Designing a nanobody against an Imm-5-like domain

How do you grip a surface that is both oily and positively charged? That is the problem posed by this largely helical site on an Imm-5-like domain-containing protein from the Terrabacteria group. Tryptophans and leucines lie among arginines, lysines and histidines, so a binder has to cover nonpolar surface without stranding polar groups away from water. Every structure and binding effect discussed here is computed, and none is measured.

The target sequence is: MDLYFGELGAAFLETKKEDRTMDMNQFSLVKHDPEILKLLATTEHKAAAQWALDCLNRVLPVFEGKYPDEKIPMHAVQILKDWMNDKIPMWEARKYCWTVLKLARELEPQDKASCQIVRAASHCLATCHVPTHSEGTAMYAISAIQHLNREKSKADTIARMESERQWQMKRLLELREKSVSNAPVHP

The starting nanobody is: QVKLEESGGGLVQAGGSLRLSCAASERTFSRYDVAWFRQAPGAEREFVAVIDSYRGSTYYADSVKGRFTISRDNAKVTVYLQMNNLKREDTAVYFCAVFRDWADVDNPDEAKYWGQGTQVTVSS

Predicted starting complex, target first:
Amino acid sequence: MDLYFGELGAAFLETKKEDRTMDMNQFSLVKHDPEILKLLATTEHKAAAQWALDCLNRVLPVFEGKYPDEKIPMHAVQILKDWMNDKIPMWEARKYCWTVLKLARELEPQDKASCQIVRAASHCLATCHVPTHSEGTAMYAISAIQHLNREKSKADTIARMESERQWQMKRLLELREKSVSNAPVHP
Amino acid sequence: QVKLEESGGGLVQAGGSLRLSCAASERTFSRYDVAWFRQAPGAEREFVAVIDSYRGSTYYADSVKGRFTISRDNAKVTVYLQMNNLKREDTAVYFCAVFRDWADVDNPDEAKYWGQGTQVTVSS
Repeated sequence: MDLYFGELGAAFLETKKEDRTMDMNQFSLVKHDPEILKLLATTEHKAAAQWALDCLNRVLPVFEGKYPDEKIPMHAVQILKDWMNDKIPMWEARKYCWTVLKLARELEPQDKASCQIVRAASHCLATCHVPTHSEGTAMYAISAIQHLNREKSKADTIARMESERQWQMKRLLELREKSVSNAPVHP
Repeated sequence: QVKLEESGGGLVQAGGSLRLSCAASERTFSRYDVAWFRQAPGAEREFVAVIDSYRGSTYYADSVKGRFTISRDNAKVTVYLQMNNLKREDTAVYFCAVFRDWADVDNPDEAKYWGQGTQVTVSS
């Protein structure tokens, strides 16, 4: 584990002219949160979808402010809501993920922060199929925050990312409690 | 644990065709979304095509759409990539990979298993 991150980080740092910019590898995009994944394994499916929406909405306004005419992420949000309200089936809702992923690929070379917001939106919609995609939304939302703060100190950027993860965890636990409270009681 | 083995690569002239196979060791393979990636010398691995396990929907990179066809035969525990009208830029090592969900194909680190690769070389 440490060697995996160290090798990637070291190679990346060597090519960046010894720049002190925030190294994504320290928070690690490839590092899933096992506590969140464990919680999601027992989270009601539509509660996971609502959590993905809540995580996405923390960063989506930044995208909408920068690209007000680009409606693809808003459409993905609406499609997920339609699935949550039983208006469309999962296999129809899921198709739009391809369109969202294409947008992220187009943005990646010129606007990495916006790319990560769009990736968060794709994972948000994919939650209609598999609830653990909501953890992908959470991860990419934090990645977006990292890129939006790239000119700040490493310590300040890490603190902002940690604060957001804490908010995400608190929100997941709240939604799990609402789901249990609303579940029918049976013999 | 799923073990993947690609085959069917080789040398072919531009305009020609090849069919790649990705065979799996376990029948649980039929529950995964399966993708093909390729890596040209000195380049990053790039997505080529994916077939989903649920309804067999297929998605293609723009560079291969209309020329390549991905298909799957669950009885043989195999996924195929039919490559037609091959171009020199299609020269690469081709890898199959399995994903829990194809929505993850934009991040190759999310693949659960990779094959070892098969070389495709397109000559002029």

Residues are numbered sequentially along each chain, without an antibody numbering scheme. In the starting model, the binder's D33, D52 and D101 form salt bridges with target R94. Binder Y54 and R55 rest against target W91, while binder F47, Y59 and W102 gather around target W98. Each step makes substitutions in the template, meaning the best design so far.

What does E110K do to binding? It strengthens predicted binding, and the variant becomes the template. Binder E110, in CDR3, makes a hydrogen bond to target H32, whereas the lysine only grazes H32 and target E135. The pose shifts, and binder R100 loses its hydrogen bond to target T132. Lost hydrogen bonds hardly explain a gain, but a positive side chain may be a more comfortable neighbor for E135 than a negative one.

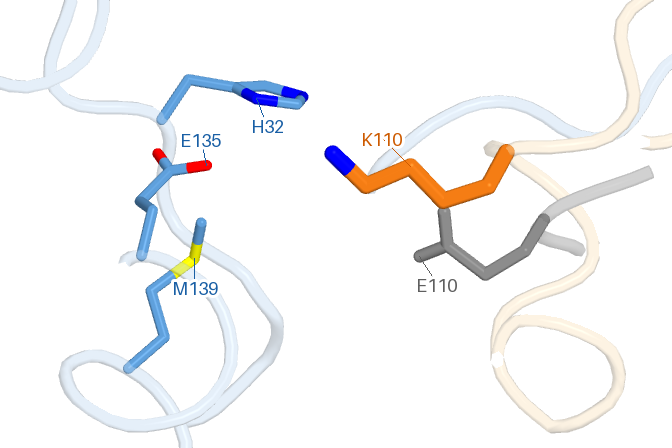
E110K near target H32, E135 and M139, with the old side chain in gray, the new one in orange and the target's residues in blue. Each close-up shows one of several predicted models, with close polar atoms joined by dashes; the text goes by what most predictions agree on, which may be fewer bonds.

How is binding affected by A103S/D106T/N107D? Very negatively, in the prediction, so the template stays. In the template's CDR3, D106 forms salt bridges with target R105 and R119, A103 sits lightly by target L101, H123, A126 and H133, and N107 skims target H123 and Y140. The variant cannot be placed on the target with confidence. Taking an acid away from the arginines is a plausible cause, but the substitutions arrive together and none can be singled out.

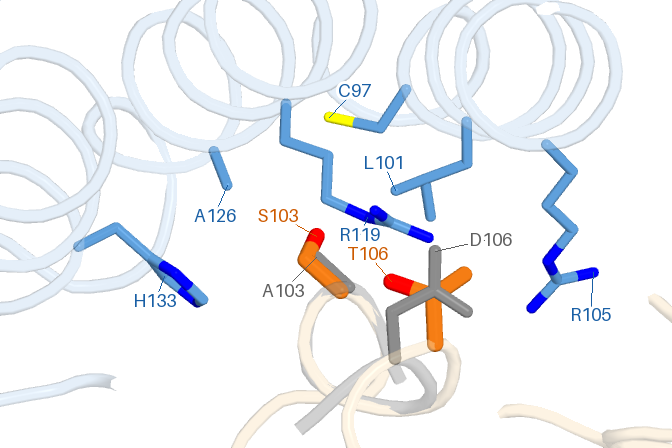
D106T and A103S, with the variant laid onto the earlier design's pose, among target L101, R105, R119, A126 and H133.

Up, down or flat: where does R55Y send binding? Far down, by the computation, and it is not kept. Binder R55, in CDR2, lies against target W91, and with tyrosine there no reliable pose emerges. An aromatic ring might seem a natural partner for tryptophan, but its rigid bulk may not fit where a flexible arginine can.

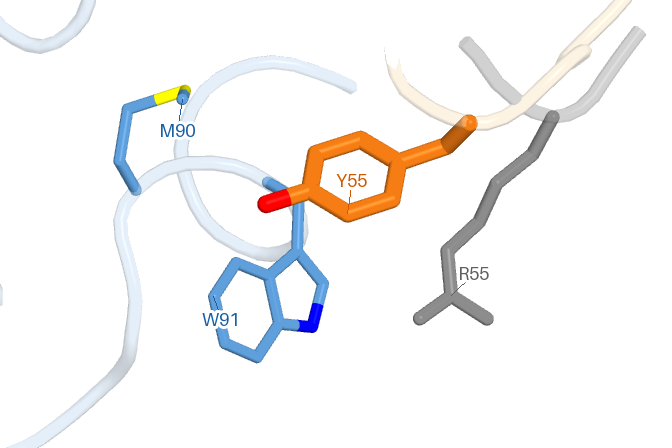
R55Y beside target M90 and W91.

Does W102F hurt or help? It helps modelled binding, and it joins E110K in the template. Binder W102, in CDR3, presses against target R94, C97, W98 and L101. Phenylalanine keeps that packing except against L101. As the pose adjusts, binder D106 settles against target R119, and binder D101 gives up a hydrogen bond to target H133. The smaller ring may supply enough nonpolar surface while letting the loop seat itself better.

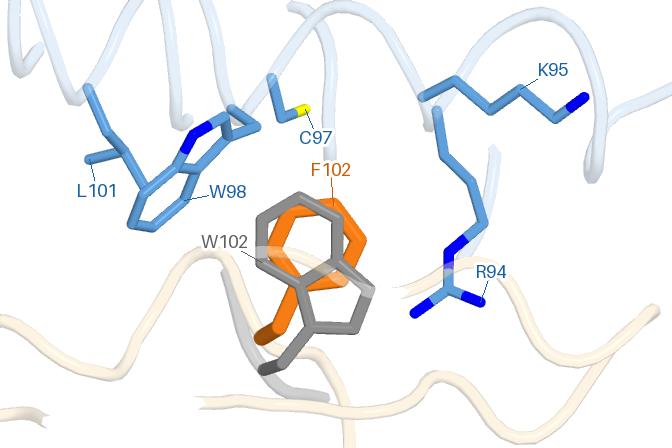
W102F among target R94, K95, C97, W98 and L101.

Is the K110V variant a weaker or stronger partner for the target? Much weaker, it appears from the prediction, so lysine stays. In the current template, binder K110 both lies against target H32 and hydrogen bonds to it. With valine, the model finds no convincing placement. A short, branched hydrocarbon cannot make that bond or complement the nearby target E135, which may be why it fares badly.

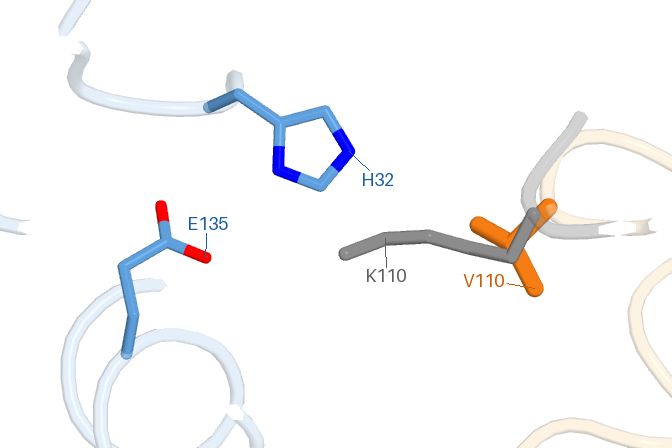
K110V, with the variant laid onto the earlier design's pose, near target H32 and E135.

What does R55G/R100K/A103V do to binding? It is predicted to strengthen it, and all three substitutions enter the template. In CDR2, glycine gives up the contact that R55 makes with target W91. In CDR3, R100 rests on target V130, while its lysine replacement only brushes V130 and H129. Position 103 goes the other way: where alanine scarcely reaches target L101, S122, H123, A126 and H133, valine fits against them all. The pose moves, bringing binder V105 onto target W98 and breaking both the salt bridge from binder D62 to target K102 and the hydrogen bond from binder N107 to target Y140.

Better filling of the hollow around position 103 is an attractive explanation, though no variant tests it alone. We do learn that a design can improve without the contact from R55.

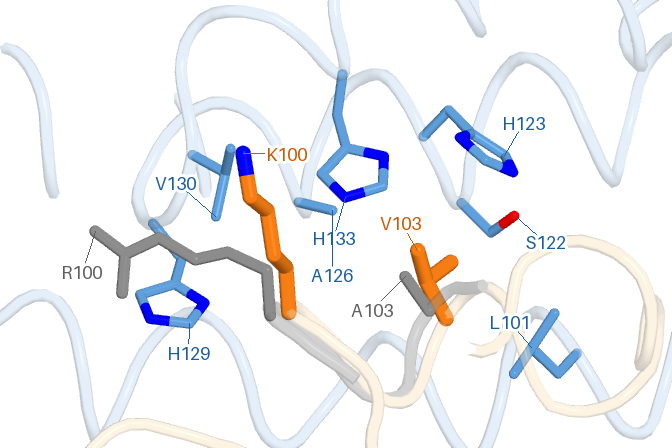
A103V and R100K with target L101, S122, H123, A126, H129, V130 and H133.

How is binding affected by P108E? Negatively, according to the model, and the template keeps its proline. Neither side chain at this CDR3 position has a lasting contact with the target. Elsewhere, binder D101 gains a hydrogen bond to target H133, and binder V105 comes off target W98. Proline restricts the backbone, so the effect may be indirect, through the shape of the loop.

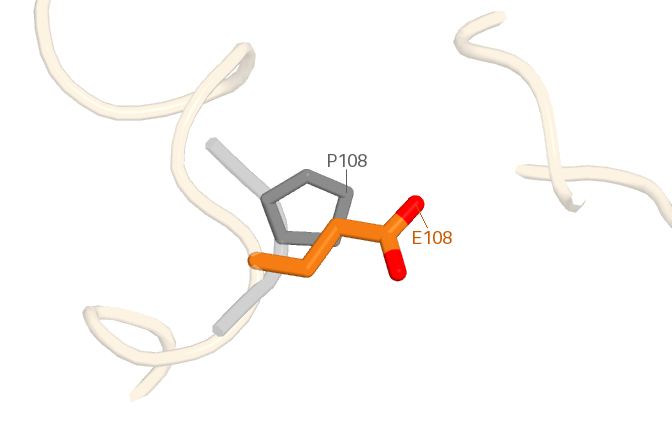
P108E, with no target residue close enough to be drawn.

Does F102S move binding up, move it down or leave it flat? Sharply down, in the prediction, so F102 stays. The binder's phenyl ring lies against target R94, C97 and W98, and the serine variant has no dependable pose. Compare this with the earlier step here. Trimming tryptophan to phenylalanine leaves a broad nonpolar face, whereas a small polar serine presumably leaves too little to cover that patch.

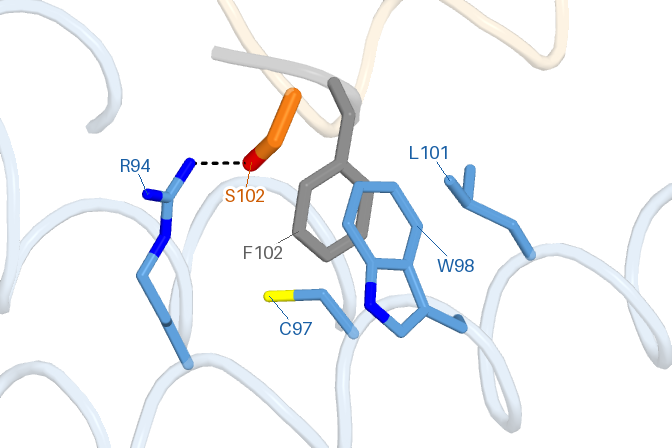
F102S among target R94, C97, W98 and L101.

Would you say S57W hurts or helps? It hurts computed binding badly and is dropped. Binder S57, in CDR2, only just reaches target K95, while tryptophan lies against it. Binder D101 also gains a hydrogen bond to target H133, but binder D106 loses its packing against target R119. These changes do not readily explain so large a fall, although the added bulk may disturb how the rest of the binder sits.

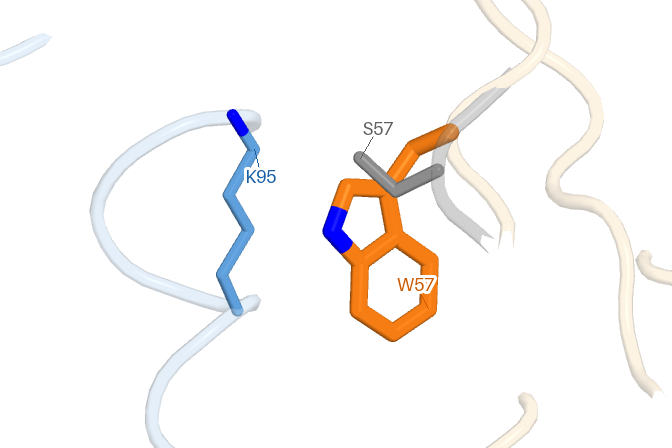
S57W beside target K95.

Is S57E/K100Q/D106W a weaker or stronger partner? Far weaker, the model suggests, and the template is unchanged. Binder E57 gains packing and a salt bridge with target K95, and Q100 stays as marginal as the lysine it replaces. Binder W106 lies against target W98, L101 and R105, but the aspartate's salt bridges to R105 and R119 are gone. Elsewhere, binder V50 meets target W98 and binder D62 pairs with target K102. The new contacts may simply fail to repay the lost charge pairing at 106, though this step does not isolate that substitution.

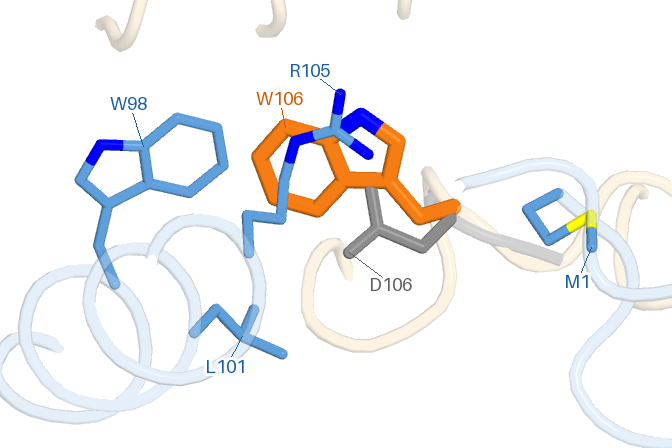
D106W, with the old binder laid onto the new pose, near target M1, W98, L101 and R105.

What does S57P/F102L/D106Q do to binding? It greatly weakens predicted binding, and none of it is carried forward. The binder adopts a different pose. Its residue 57 moves from the edge of target K95 to the edge of H129 and H133. Binder L102 meets target L101 instead of R94, C97 and W98, and Q106 lies on target W98 with no salt bridges to the arginines. Losing both the ring and the acid while constraining CDR2 may remove too much of what sets the binder's orientation.

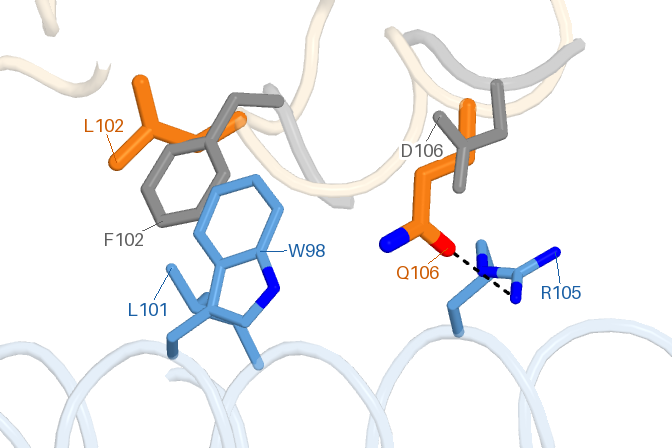
F102L and D106Q, with the old binder laid onto the new pose, near target W98, L101 and R105.

How is binding affected by Y54F? It isn't, really: the prediction is about the same, and the template retains tyrosine. Binder Y54, in CDR2, rests against target M90, W91 and H129, and phenylalanine keeps the contacts with M90 and W91. The ring seems to do the useful work here, with little owed to the hydroxyl.

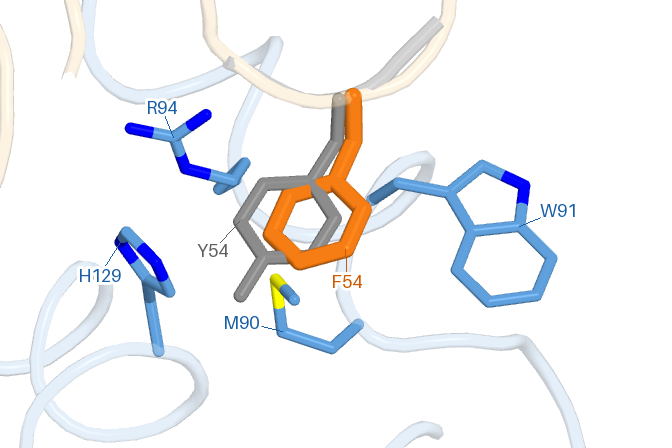
Y54F among target M90, W91, R94 and H129.

Up, down or flat for Y59I? Down by a large margin in the model, so it is set aside. Both side chains at this CDR2 position touch target W98, but isoleucine comes with a shifted pose. Binder V50 gains contact with W98, binder V103 trades target L101 for C97, and binder K110 loses its hydrogen bond to target H32. A branched side chain probably meets tryptophan differently from a flat ring, with consequences across the interface.

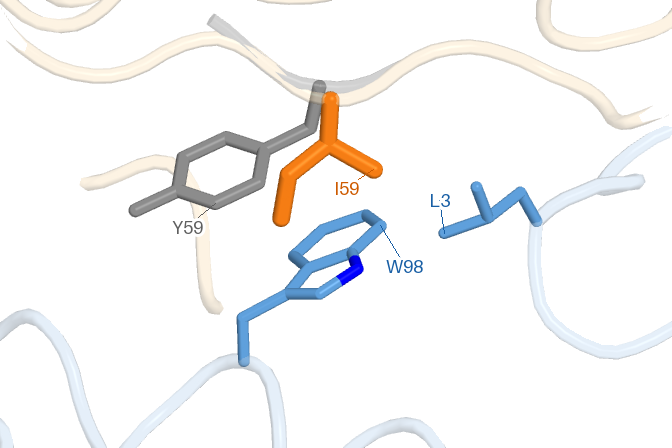
Y59I, with the old binder laid onto the new pose, near target L3 and W98.

Does D101T hurt or help? It is predicted to hurt a great deal, and aspartate stays. Binder D101, in CDR3, forms a salt bridge with target R94, hydrogen bonds to H129 and nestles against H129 and H133. Threonine touches target H129 and V130 and hydrogen bonds to H133, but has no charge to offer R94. Binder V103 also slips from target L101 and S122 toward C97, and binder V105 leaves target W98. The acid likely serves both to pair with the arginine and to hold the loop in position.

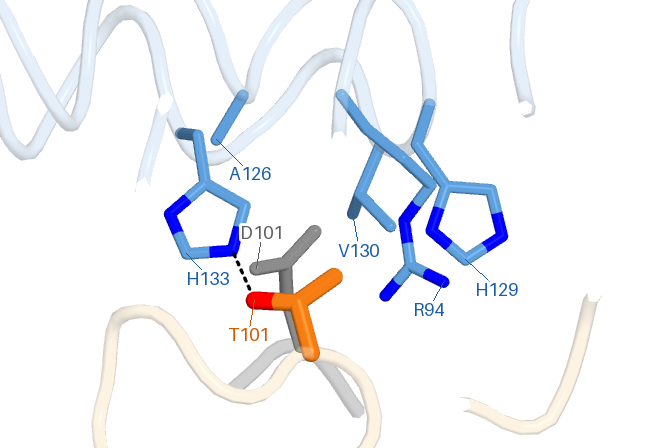
D101T among target R94, A126, H129, V130 and H133.

Is the Y59F variant a weaker or stronger partner? Weaker, it appears from the computation, and the template stands. Phenylalanine lies against target W98 as tyrosine does, and the binder even gains a salt bridge from D62 to target K102 and a hydrogen bond from D101 to target H133. The contacts do not explain the loss. Since it is milder than with isoleucine, we can infer that the ring matters and that the hydroxyl adds something too.

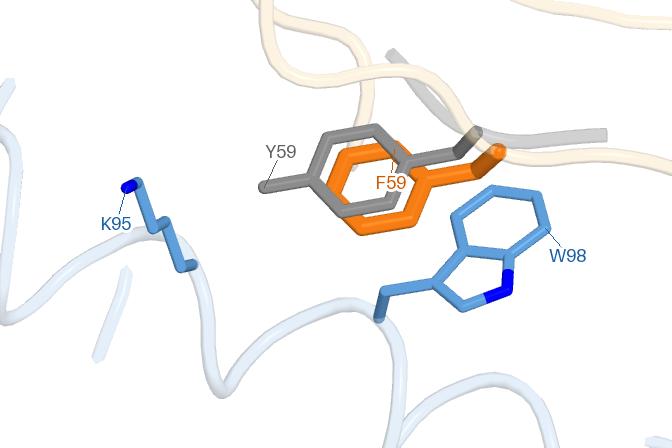
Y59F beside target K95 and W98.

The best design overall is therefore R55G/R100K/W102F/A103V/K110 in its altered positions, the last arising from E110K. It is predicted to bind far better than the starting nanobody, and its interface is modelled with confidence.

Its sequence is: QVKLEESGGGLVQAGGSLRLSCAASERTFSRYDVAWFRQAPGAEREFVAVIDSYGGSTYYADSVKGRFTISRDNAKVTVYLQMNNLKREDTAVYFCAVFKDFVDVDNPDKAKYWGQGTQVTVSS

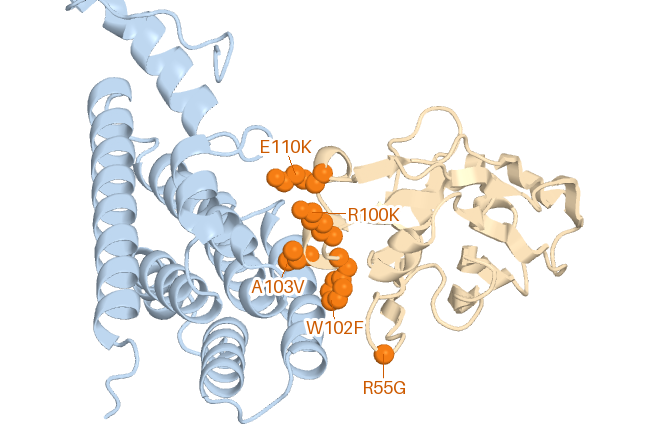
The whole final complex, with the target in pale blue, the binder in pale orange and the side chains that differ from the start as orange spheres.

So what does this target want from a binder? The predictions favor acids facing its arginines: binder D33, D52 and D101 around target R94, and binder D106 against target R105 and R119. They also favor nonpolar side chains of well-matched size. Phenylalanine does better than tryptophan or serine at binder position 102, and it joins F47, Y59 and V105 around target W98. Valine at 103, introduced with other substitutions, fills the space by target L101 and A126. Tyrosine is preferred at 59, either tyrosine or phenylalanine serves at 54, and lysine is the best residue tried at 110, beside target H32.

The predictions argue against removing the acid at 101, and probably at 106, against losing the rings at 59 and 102, and against exchanging P108 for glutamate. They also disfavor the bulky aromatics tried at 55 and 57. In these models, added contacts alone do not make a better design, and the favored binder keeps its charge pairs with the arginines while fitting closely against the nonpolar surface between them.